# Sequence changes in a two-helix minibinder against emb_1d0776

The target was the bacterial nucleoid-associated protein emb_1d0776.

Target sequence: MRPDMGSLMKQAQRMQAELARAQEEIASQRIEVSVGGGAVKAVMTGSLVLESLSIDPGAVDPDDVGMLEDLVVAAVNEALRQAQEAAAKRMEAVTGGLKIPGL

Starting binder, the first parent sequence: SEEEIRALERKIAELEAEFPRFFEELDREQDRKGLTSEEVMRIGSKYILEYFARKIELLLAIHRVPANDVRDALYRGLGRPPPQ

Predicted complex (target, then binder):
């Protein structure tokens, strides 16, 4: 392999390694959100899978299920937003850290 | 949806398969046309930048993050105007 092709391949390998690390870090993220003063907690993975919900029984009014439904929706939507924001920030770090010497 | 994610994943796989073929062709073009090392570095580096820009866009789409102008952002980060 010619030295110029070898340099290009080494550059690409470094960039792919950084991107792979970012993908793994994103996939392994767990985002915890709490709403209603701790009444509802949601955990979202970086792969946008709702991993768990926990509800404080002391915060539940059995005659007002609508309030609980609202808190669950709020918790899940905020967890989703934060997971997406974390992925975007991690990828922004990849783009800002890439070095391409021949350019 | 899962169908949209699978379509994005297929596009990434196609892009990854294209990468070695591009450099095999560039090597053949270098021999056939007598490209200088400077020309090979310019062509190869541009392709690498655009390859990773496109790959990052597809990955962000899988995470449902809008990703406009990744190619342009990479060029701006290098202090270079995007090629026309």
């Amino acid at each position: 392999m010619r030295p110029d092709m070898g340099s290009l391949m080494k550059q690409a390998q470094r960039m792919q390694a950084e991107l792979a690390r970012a993908q793994e870090e994103i996939a392994s993220q767990r985002i915890e959100v709490s709403v209603g003063g701790g009444a509802v907690k949601a955990v979202m993975t970086g792969s946008l899978v709702l991993e768990s919900l926990s509800i404080d029984p002391g915060a539940v009014d059995p005659d007002d299920v609508g309030m609980l439904e609202d808190l669950v929706v709020a918790a899940v939507n905020e967890a989703l937003r934060q997971a997406q924001e974390a992925a975007a920030k991690r990828m922004e770090a990849v783009t800002g850290g890439l070095k391409i010497p021949g350019l | 949806s899962e169908e949209e994610i699978r379509a994005l994943e297929r596009k990434i796989a196609e892009l990854e398969a294209e990468f070695p073929r591009f450099f095999e062709e560039l090597d053949r073009e270098q021999d056939r046309k007598g490209l200088t090392s400077e020309e090979v570095m310019r062509i190869g580096s541009k392709y690498i930048l655009e390859y990773f820009a496109r790959k990052i866009e597809l990955l962000l789409a899988i995470h449902r993050v809008p990703a406009n102008d990744v190619r342009d952002a990479l060029y701006r980060g290098l202090g270079r105007p995007p090629p026309q």

Every structure and every binding outcome described here was computed by a predictive model; none was measured in the laboratory.

## Step 1: F23H + K55N

In the binder's first helix, Phe23 packed against the target's Leu8 and Met9. In its second helix, Lys55 hydrogen-bonded to target Gln16 and lay against Leu19. This step changed them to histidine and asparagine.

Predicted binding was sharply reduced, and the parent sequence was kept. His23 still met Met5 and Met9, but Asn55 made only slight contact with Leu19. The binder's Gln30, itself unchanged, also lost its contacts with target Arg2 and Asp4. A likely reason is that histidine is more polar than phenylalanine and suits a methionine-lined surface less well, though the two changes cannot be separated.

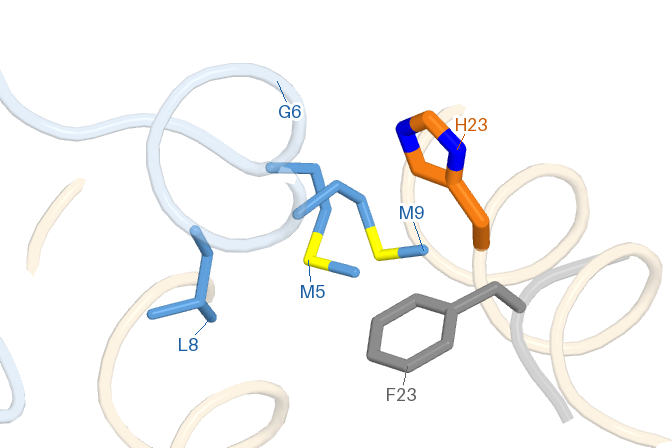
Close-up of F23H, with the old side chain in gray, the new one in orange and the target's Met5, Gly6, Leu8 and Met9 in blue. The close-ups each come from a single predicted structure, whose polar contacts are dashed; the text follows the consensus of the predictions, so the two can differ.

## Step 2: L26M + I48K

Leu26, in the first helix, packed on the target's Met5. Ile48, in the second, packed on Leu8, Ala12 and Met15. The changes put methionine at 26 and lysine at 48.

The pair was predicted to diminish binding severely, so the parent sequence stood. The model did not settle on a dependable arrangement of the complex, which leaves no new contacts to interpret. The charge of Lys48 probably fitted poorly where isoleucine had met mostly hydrophobic residues; the methionine was a much milder substitution.

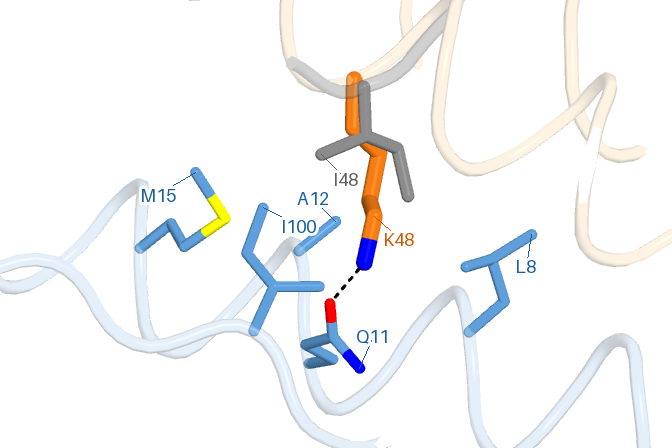
Close-up of I48K, with the target's Leu8, Gln11, Ala12, Met15 and Ile100.

## Step 3: D27E + Q30R

Both positions lie in the first helix. Asp27 had only marginal contact with the target's Arg2 and Met5, while Gln30 hydrogen-bonded to Arg2 and Asp4 and packed on Arg2.

Predicted binding was essentially unchanged, and the parent sequence was retained. Glu27 now packed on Met5. Arg30 formed a salt bridge with target Asp4, yet sat close to Arg2, which carries the same positive charge. The attraction and the repulsion may roughly have cancelled.

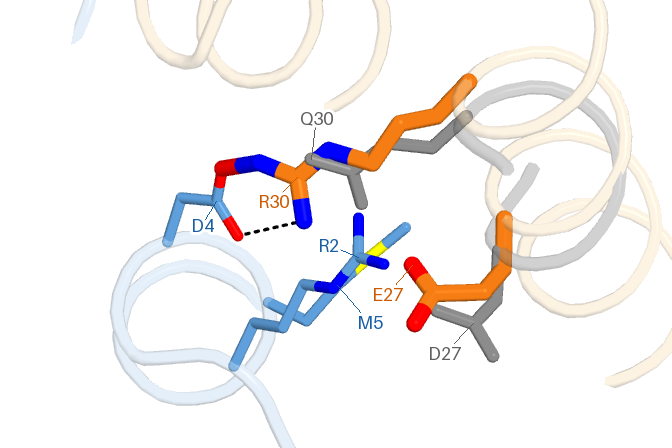
Close-up of Q30R and D27E, with the target's Arg2, Asp4 and Met5.

## Step 4: Q30D + I48H

Here Gln30, with its contacts to target Arg2 and Asp4, became aspartate. Ile48, packed on Leu8, Ala12 and Met15, became histidine.

Predicted affinity was lower, and the parent sequence was not replaced. Asp30 held no lasting contact with the target, and the neighboring binder residue Asp31 lost its salt bridge with Arg2. His48 kept Leu8 and Ala12 but not Met15. Histidine's greater polarity probably made it a weaker partner for these side chains, although the loss near Arg2 may have mattered as much.

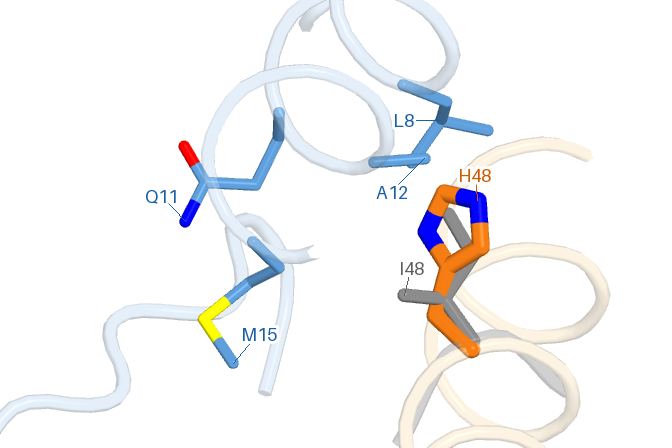
Close-up of I48H, with the target's Leu8, Gln11, Ala12 and Met15.

## Step 5: F23R + L78Y

Phe23, against the target's Leu8 and Met9, was changed to arginine. Leu78, near the end of the second helix and packed on Ile100 and Leu103, was changed to tyrosine.

The step was predicted to diminish binding, and the parent sequence carried on. Arg23 touched Met5 and Met9, whereas Tyr78 had no stable contact with the target. The binder's Arg80 also lost its hold on Leu103. A charged side chain among methionines was probably unfavorable, but the losses around position 78 offer an equally plausible explanation.

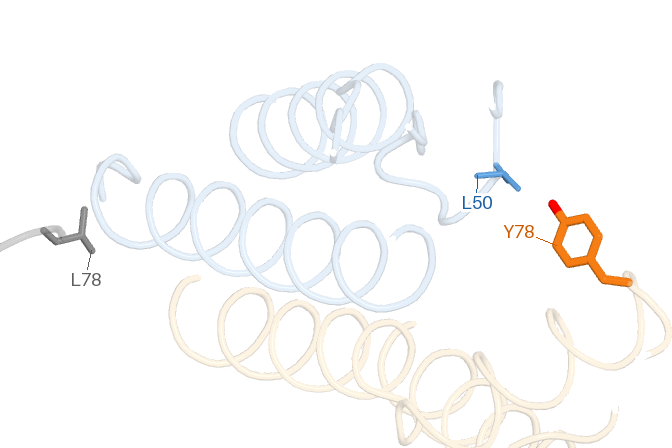
Close-up of L78Y, with the old binder laid onto the new pose and the target's Leu50 drawn.

## Step 6: F19K + L26Y

Both changes fell in the first helix. Phe19 packed on the target's Met9 and Ala12 and became lysine; Leu26 packed on Met5 and became tyrosine.

Predicted affinity was far lower, leaving the parent sequence in place. No trustworthy placement of the binder emerged, so the new contacts cannot be read. Replacing a large hydrophobic ring with a charged chain at position 19 probably removed favorable packing, but the share due to Tyr26 is unknown.

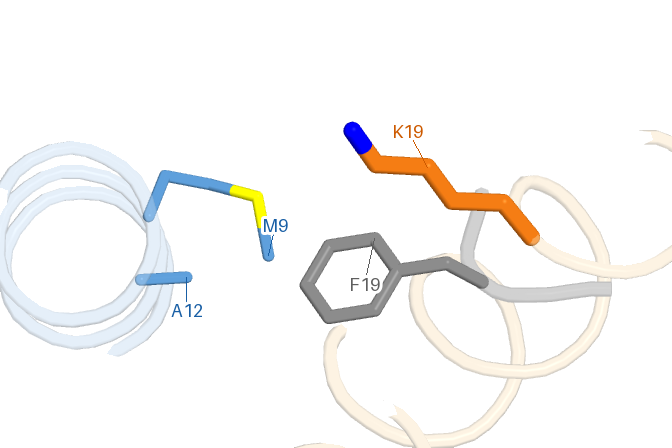
Close-up of F19K, with the variant laid onto the earlier design's pose and the target's Met9 and Ala12 drawn.

## Step 7: Q30A + M41Q

Gln30, bonded to the target's Arg2 and Asp4, was cut back to alanine. Met41, in the second helix and packed on Asp4 and Leu8, became glutamine.

Predicted binding was about the same, and the parent sequence was kept. Ala30 had only faint contact with Arg2, and Gln41 held Leu8 but not Asp4. Elsewhere, the binder's Leu26 lost Met5 and its Ile56 lost Leu19. The contacts do not explain why so many small losses left the prediction level.

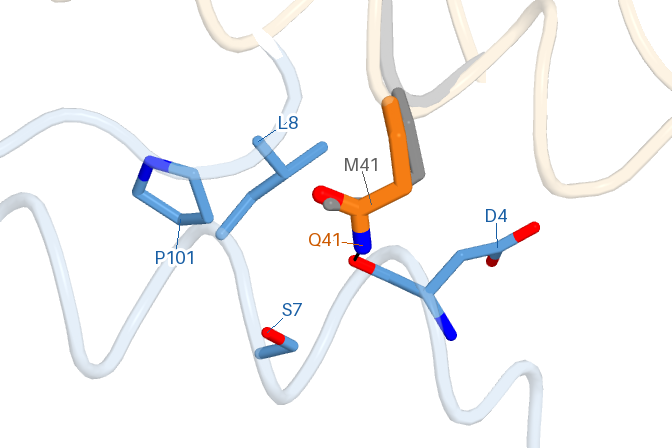
Close-up of M41Q, with the target's Asp4, Ser7, Leu8 and Pro101.

## Step 8: K55L + V70I

Two positions in the second helix changed. Lys55 hydrogen-bonded to the target's Gln16 and packed on Leu19; it became leucine. Val70, which had little contact beyond a light touch on Thr95, became isoleucine.

Predicted binding was reduced, so the parent sequence remained. Leu55 still packed on Leu19 but, having no polar group in its side chain, could not replace the hydrogen bond to Gln16. That loss may explain the result. Ile70 stayed as marginal as Val70 had been, while the binder's Phe52 and Ile56 each lost one contact.

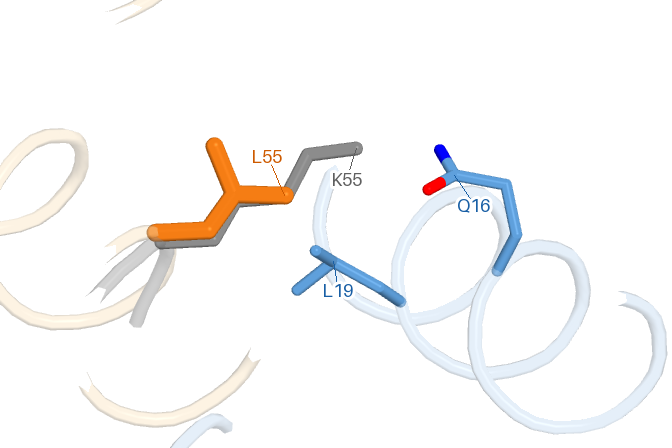
Close-up of K55L, with the target's Gln16 and Leu19.

## Step 9: F23I + I56L

Phe23, against the target's Leu8 and Met9, became isoleucine. Ile56, in the second helix against Leu19, Met91 and Thr95, became leucine.

This pair was predicted to diminish binding, and the parent sequence was retained. Ile23 kept only Met9, and Leu56 only Met91. New contacts from the binder's Met41 to Ser7 and from Ser45 to Gln11 did not make up the difference. Isoleucine is smaller than phenylalanine and probably covered less of the surface, though the change at 56 also cost contacts.

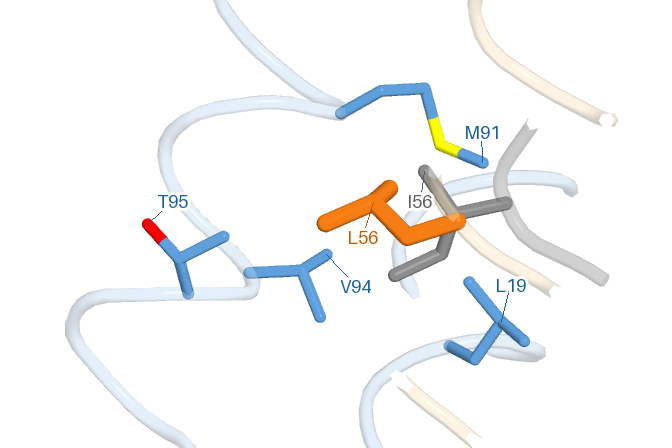
Close-up of I56L, with the target's Leu19, Met91, Val94 and Thr95.

## Step 10: L26Q + I48Y

Leu26, on the target's Met5, became glutamine, and Ile48, on Leu8, Ala12 and Met15, became tyrosine.

Predicted affinity dropped steeply, and the parent sequence was unchanged. Gln26 still packed on Met5, but Tyr48 reached only Ala12. The binder's Gln30 lost all its contacts with Arg2 and Asp4. Tyrosine is bulkier than isoleucine and may not have fitted the same space; the polar glutamine may also have contributed.

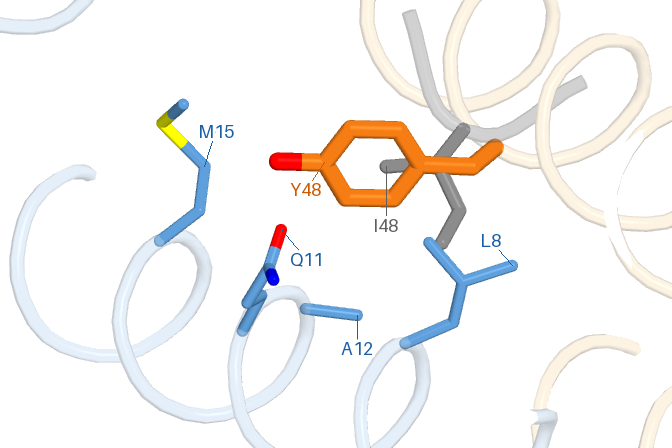
Close-up of I48Y, with the target's Leu8, Gln11, Ala12 and Met15.

## Step 11: H63L + L74F

In the second helix, the side chain of His63 hydrogen-bonded to the backbone of the target's Gly46, and the residue packed on Ala87. Farther along, Leu74 packed on Thr95. They became leucine and phenylalanine.

Predicted binding was improved, and the double change became the new parent sequence. Leu63 packed on Leu48, and its backbone hydrogen-bonded to Gln84. Phe74 met Met15 as well as Thr95. The binder's Leu60 gained Ala87 and Ala88, while some contacts of Ile48, Leu49 and Val65 were lost. More hydrophobic surface at both positions is a reasonable explanation, but neither change was tested alone.

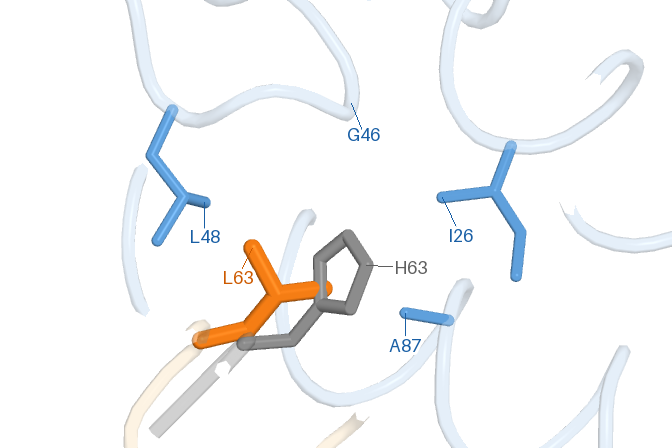
Close-up of H63L, with the target's Ile26, Gly46, Leu48 and Ala87.

## Step 12: D27R + L59M

In the new parent sequence, Asp27 formed a salt bridge with the target's Arg2 and packed on Met5. Leu59, in the second helix, packed on Leu19 and Gln23. They became arginine and methionine.

Predicted affinity was lower, and the parent sequence was kept. Arg27 still packed on Met5 but had lost the salt bridge, as expected when a positive side chain replaces a negative one opposite arginine. That is the likeliest cause, since Met59 kept both of its contacts and added Met91. Binder residues 60, 74 and 76 each lost a contact too.

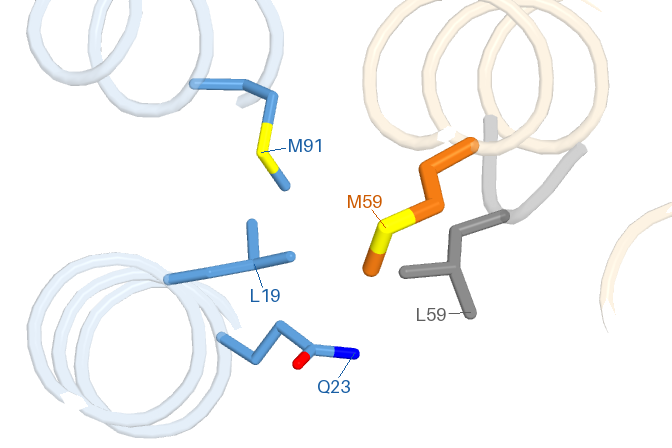
Close-up of L59M, with the target's Leu19, Gln23 and Met91.

## Step 13: F23M + P66K

Phe23, packed on the target's Leu8 and Met9, became methionine. Pro66, in the second helix and without steady contact, became lysine.

The pair was predicted to boost binding greatly and became the new parent sequence. The binder shifted on the target. Met23 packed on Met5, and Lys66 only grazed Leu48, but the binder's Leu63 and Ala67 now packed on Gln84 and its Val70 on Leu80. Contacts from Leu26, Ser45 and Leu49 were lost in exchange. Proline fits poorly within a helix, so its removal may have helped; the share owed to Met23 is unresolved.

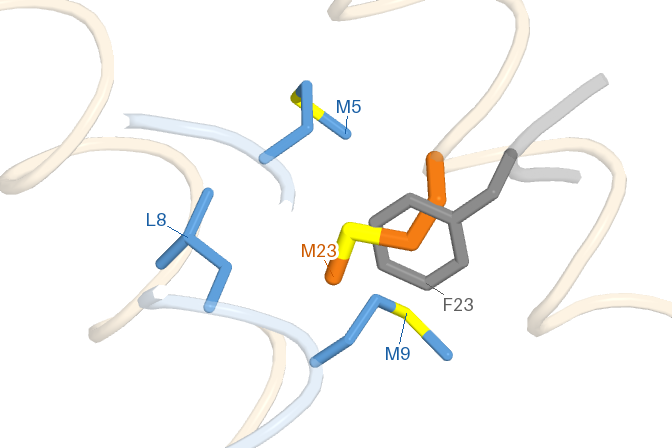
Close-up of F23M, with the target's Met5, Leu8 and Met9.

## Step 14: A53K + L63H

In the shifted arrangement, Ala53 of the second helix packed on the target's Leu98 and Ile100, and Leu63 on Leu48 and Gln84. They became lysine and histidine.

Predicted binding was unchanged within the model's resolution, and the parent sequence stayed. Lys53 packed on Thr95 instead. His63 kept Leu48 and Gln84, added Ala87, and hydrogen-bonded through its side chain to the backbone of Gly46. That extra polar contact may have offset the loss of hydrophobic character.

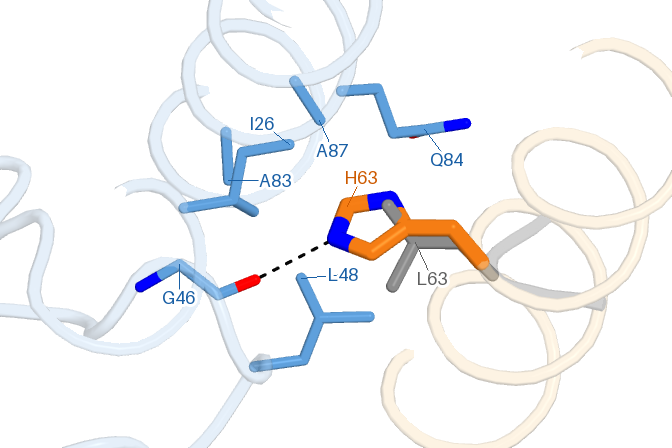
Close-up of L63H, with the target's Ile26, Gly46, Leu48, Ala83, Gln84 and Ala87.

## Step 15: F74W + Y75F

Phe74 packed on the target's Val72, Val73 and Val76. Its neighbor Tyr75 packed on Val73 and hydrogen-bonded to Asn77. The changes gave tryptophan and phenylalanine.

Predicted affinity was much the same, and the parent sequence was not replaced. Trp74 packed on Leu50, Val72 and Val76. Phe75 kept Val73 but, lacking a hydroxyl group, lost the hydrogen bond to Asn77, which the binder's Arg71 now packed against. Both positions remained aromatic, which may be why little changed.

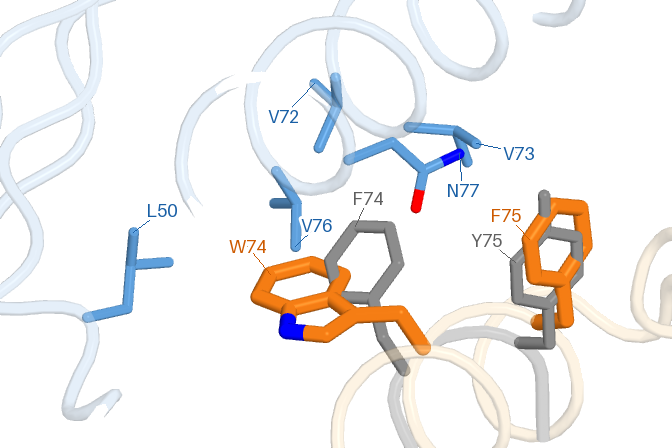
Close-up of F74W and Y75F, with the target's Leu50, Val72, Val73, Val76 and Asn77.

## Step 16: I48N + R80Q

Ile48 now packed on the target's Leu8, Gln11 and Ala12, and Arg80, in the loop after the second helix, formed salt bridges with Glu69 and Asp70. They became asparagine and glutamine.

Predicted binding held steady, and the parent sequence was retained. Asn48 packed on Gln11 and Ala12 and hydrogen-bonded to Gln11 and to the backbone of Leu8. Gln80 kept a hydrogen bond to Glu69. These polar contacts may have compensated for the lost packing and charge pairing. The binder's Met23 and Leu26 also gained Met9 and Met5.

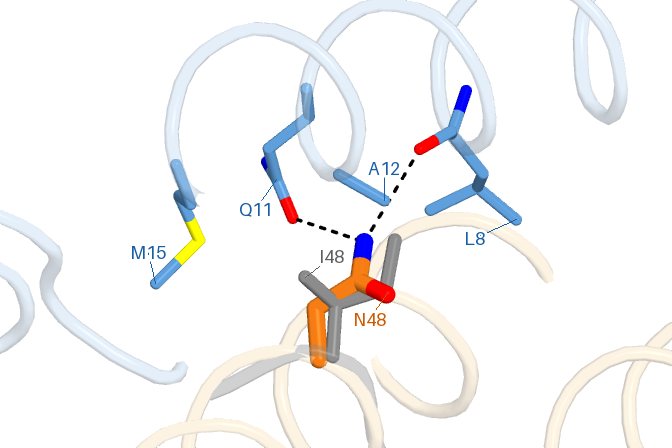
Close-up of I48N, with the target's Leu8, Gln11, Ala12 and Met15.

## Step 17: E57G + K66Q

Both changes were in the second helix. Glu57 lightly touched the target's Ile100 and Leu103, and Lys66 lightly touched Leu48. They became glycine and glutamine.

No real difference in predicted binding appeared, and the parent sequence carried on. Gly57 kept a slight contact with Leu103, and Gln66 one with Leu48. With so little contact at either position to begin with, there was probably little to lose.

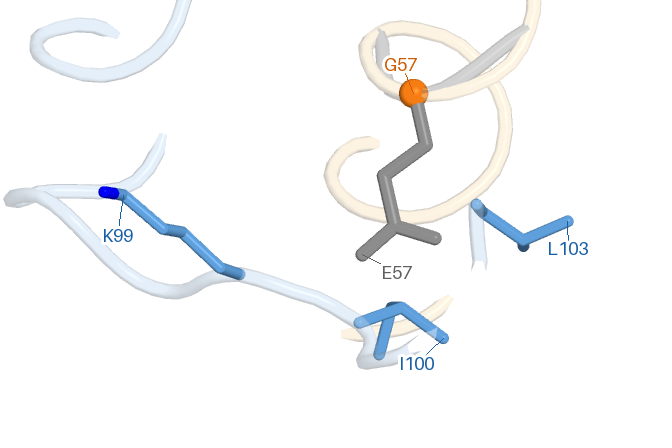
Close-up of E57G, with the target's Lys99, Ile100 and Leu103.

## Step 18: I48F + F52Q

Ile48, on the target's Leu8, Gln11 and Ala12, became phenylalanine. One turn along the helix, Phe52, on Ala12, Met15, Gln16 and Leu19, became glutamine.

Predicted binding was reduced, and the parent sequence was kept. Phe48 held its contacts and added Met15, but Gln52 retained Met15 alone. The binder's Met23 and Leu26 rearranged around Met5, Leu8 and Met9, and Met41 lost Asp4 and Ser7. Losing a large hydrophobic ring at position 52 is the more probable cause.

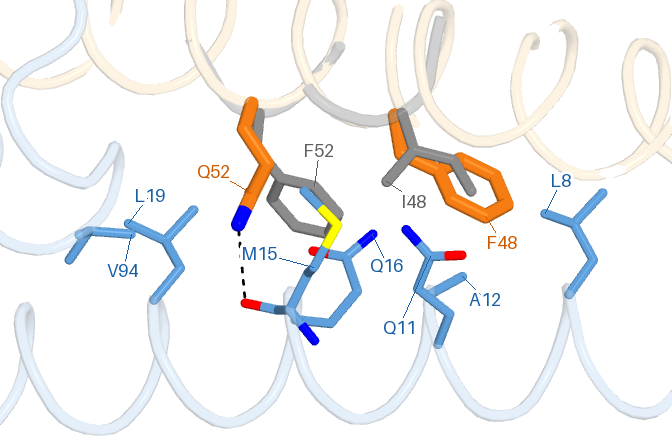
Close-up of F52Q and I48F, with the target's Leu8, Gln11, Ala12, Met15, Gln16, Leu19 and Val94.

## Step 19: Q30N + L63M

Gln30, bonded to the target's Arg2 and Asp4, became asparagine. Leu63, on Leu48 and Gln84, became methionine.

Predicted affinity was effectively unaltered, so the parent sequence stood. Asn30, with its shorter side chain, had only weak contact with Arg2 and Asp4. Met63 kept its partners and added Ala83 and Ala87, while the binder's Leu26 and Val40 gained Met5 and Asp4. These gains may have balanced the loss at 30.

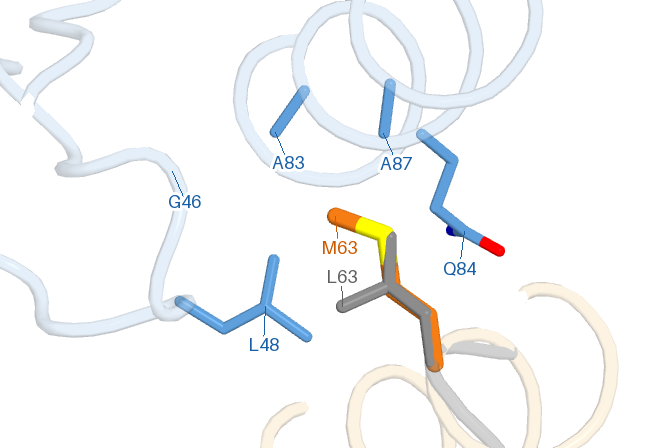
Close-up of L63M, with the target's Gly46, Leu48, Ala83, Gln84 and Ala87.

## The best design

The best design overall was the parent sequence set at step 13, which carried F23M, H63L, P66K and L74F. Its predicted binding was far stronger than that of the starting binder.

Final binder: SEEEIRALERKIAELEAEFPRFMEELDREQDRKGLTSEEVMRIGSKYILEYFARKIELLLAILRVKANDVRDAFYRGLGRPPPQ

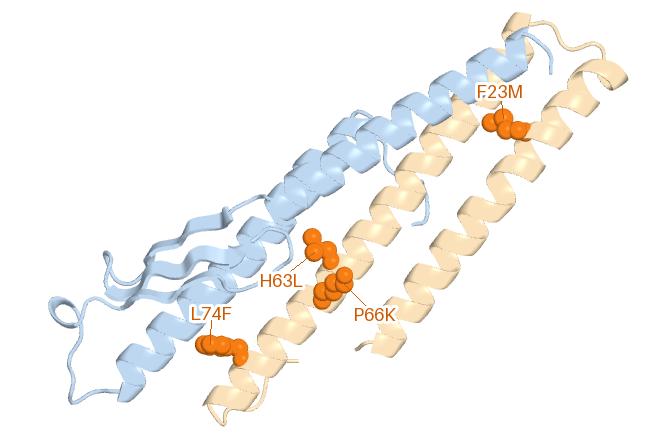
The whole final complex, with the target in pale blue, the binder in pale orange and the side chains that differ from the start as orange spheres.

## What this target wants from a binder

The predictions favored a hydrophobic stripe along both binder helices. Phe19, Met23 and Leu26 faced the target's Met5, Met9 and Ala12, and Phe52, Ile56, Leu59 and Leu60 faced the surface from Ala12 to Leu19 and around Met91. Lysine at 19, arginine at 23 and glutamine at 52 all appeared in weaker pairs. At 23, methionine was the only replacement found in a stronger one. All three pairs that altered Leu26 fell far, so it is best left alone, though its own share was never isolated.

Position 48 was subtler. Lysine, histidine, tyrosine and phenylalanine came in weaker pairs, yet asparagine was tolerated in the later parent sequence, so hydrophobicity alone does not decide it. Lys55 seemed worth keeping for its contacts with Gln16 and Leu19.

Near the target's Arg2, the predictions favored acidic residues at 27 and discouraged arginine there. Position 30 was forgiving: arginine, alanine and asparagine held level, and only aspartate came in a weaker pair.

Farther along the second helix, position 63 accepted leucine, methionine or histidine, and 74 suited a large aromatic residue. Position 66 appeared to need no particular side chain, as lysine and glutamine served equally, but proline is better avoided. Because every step joined two changes, these preferences remain predictions to be tested one residue at a time.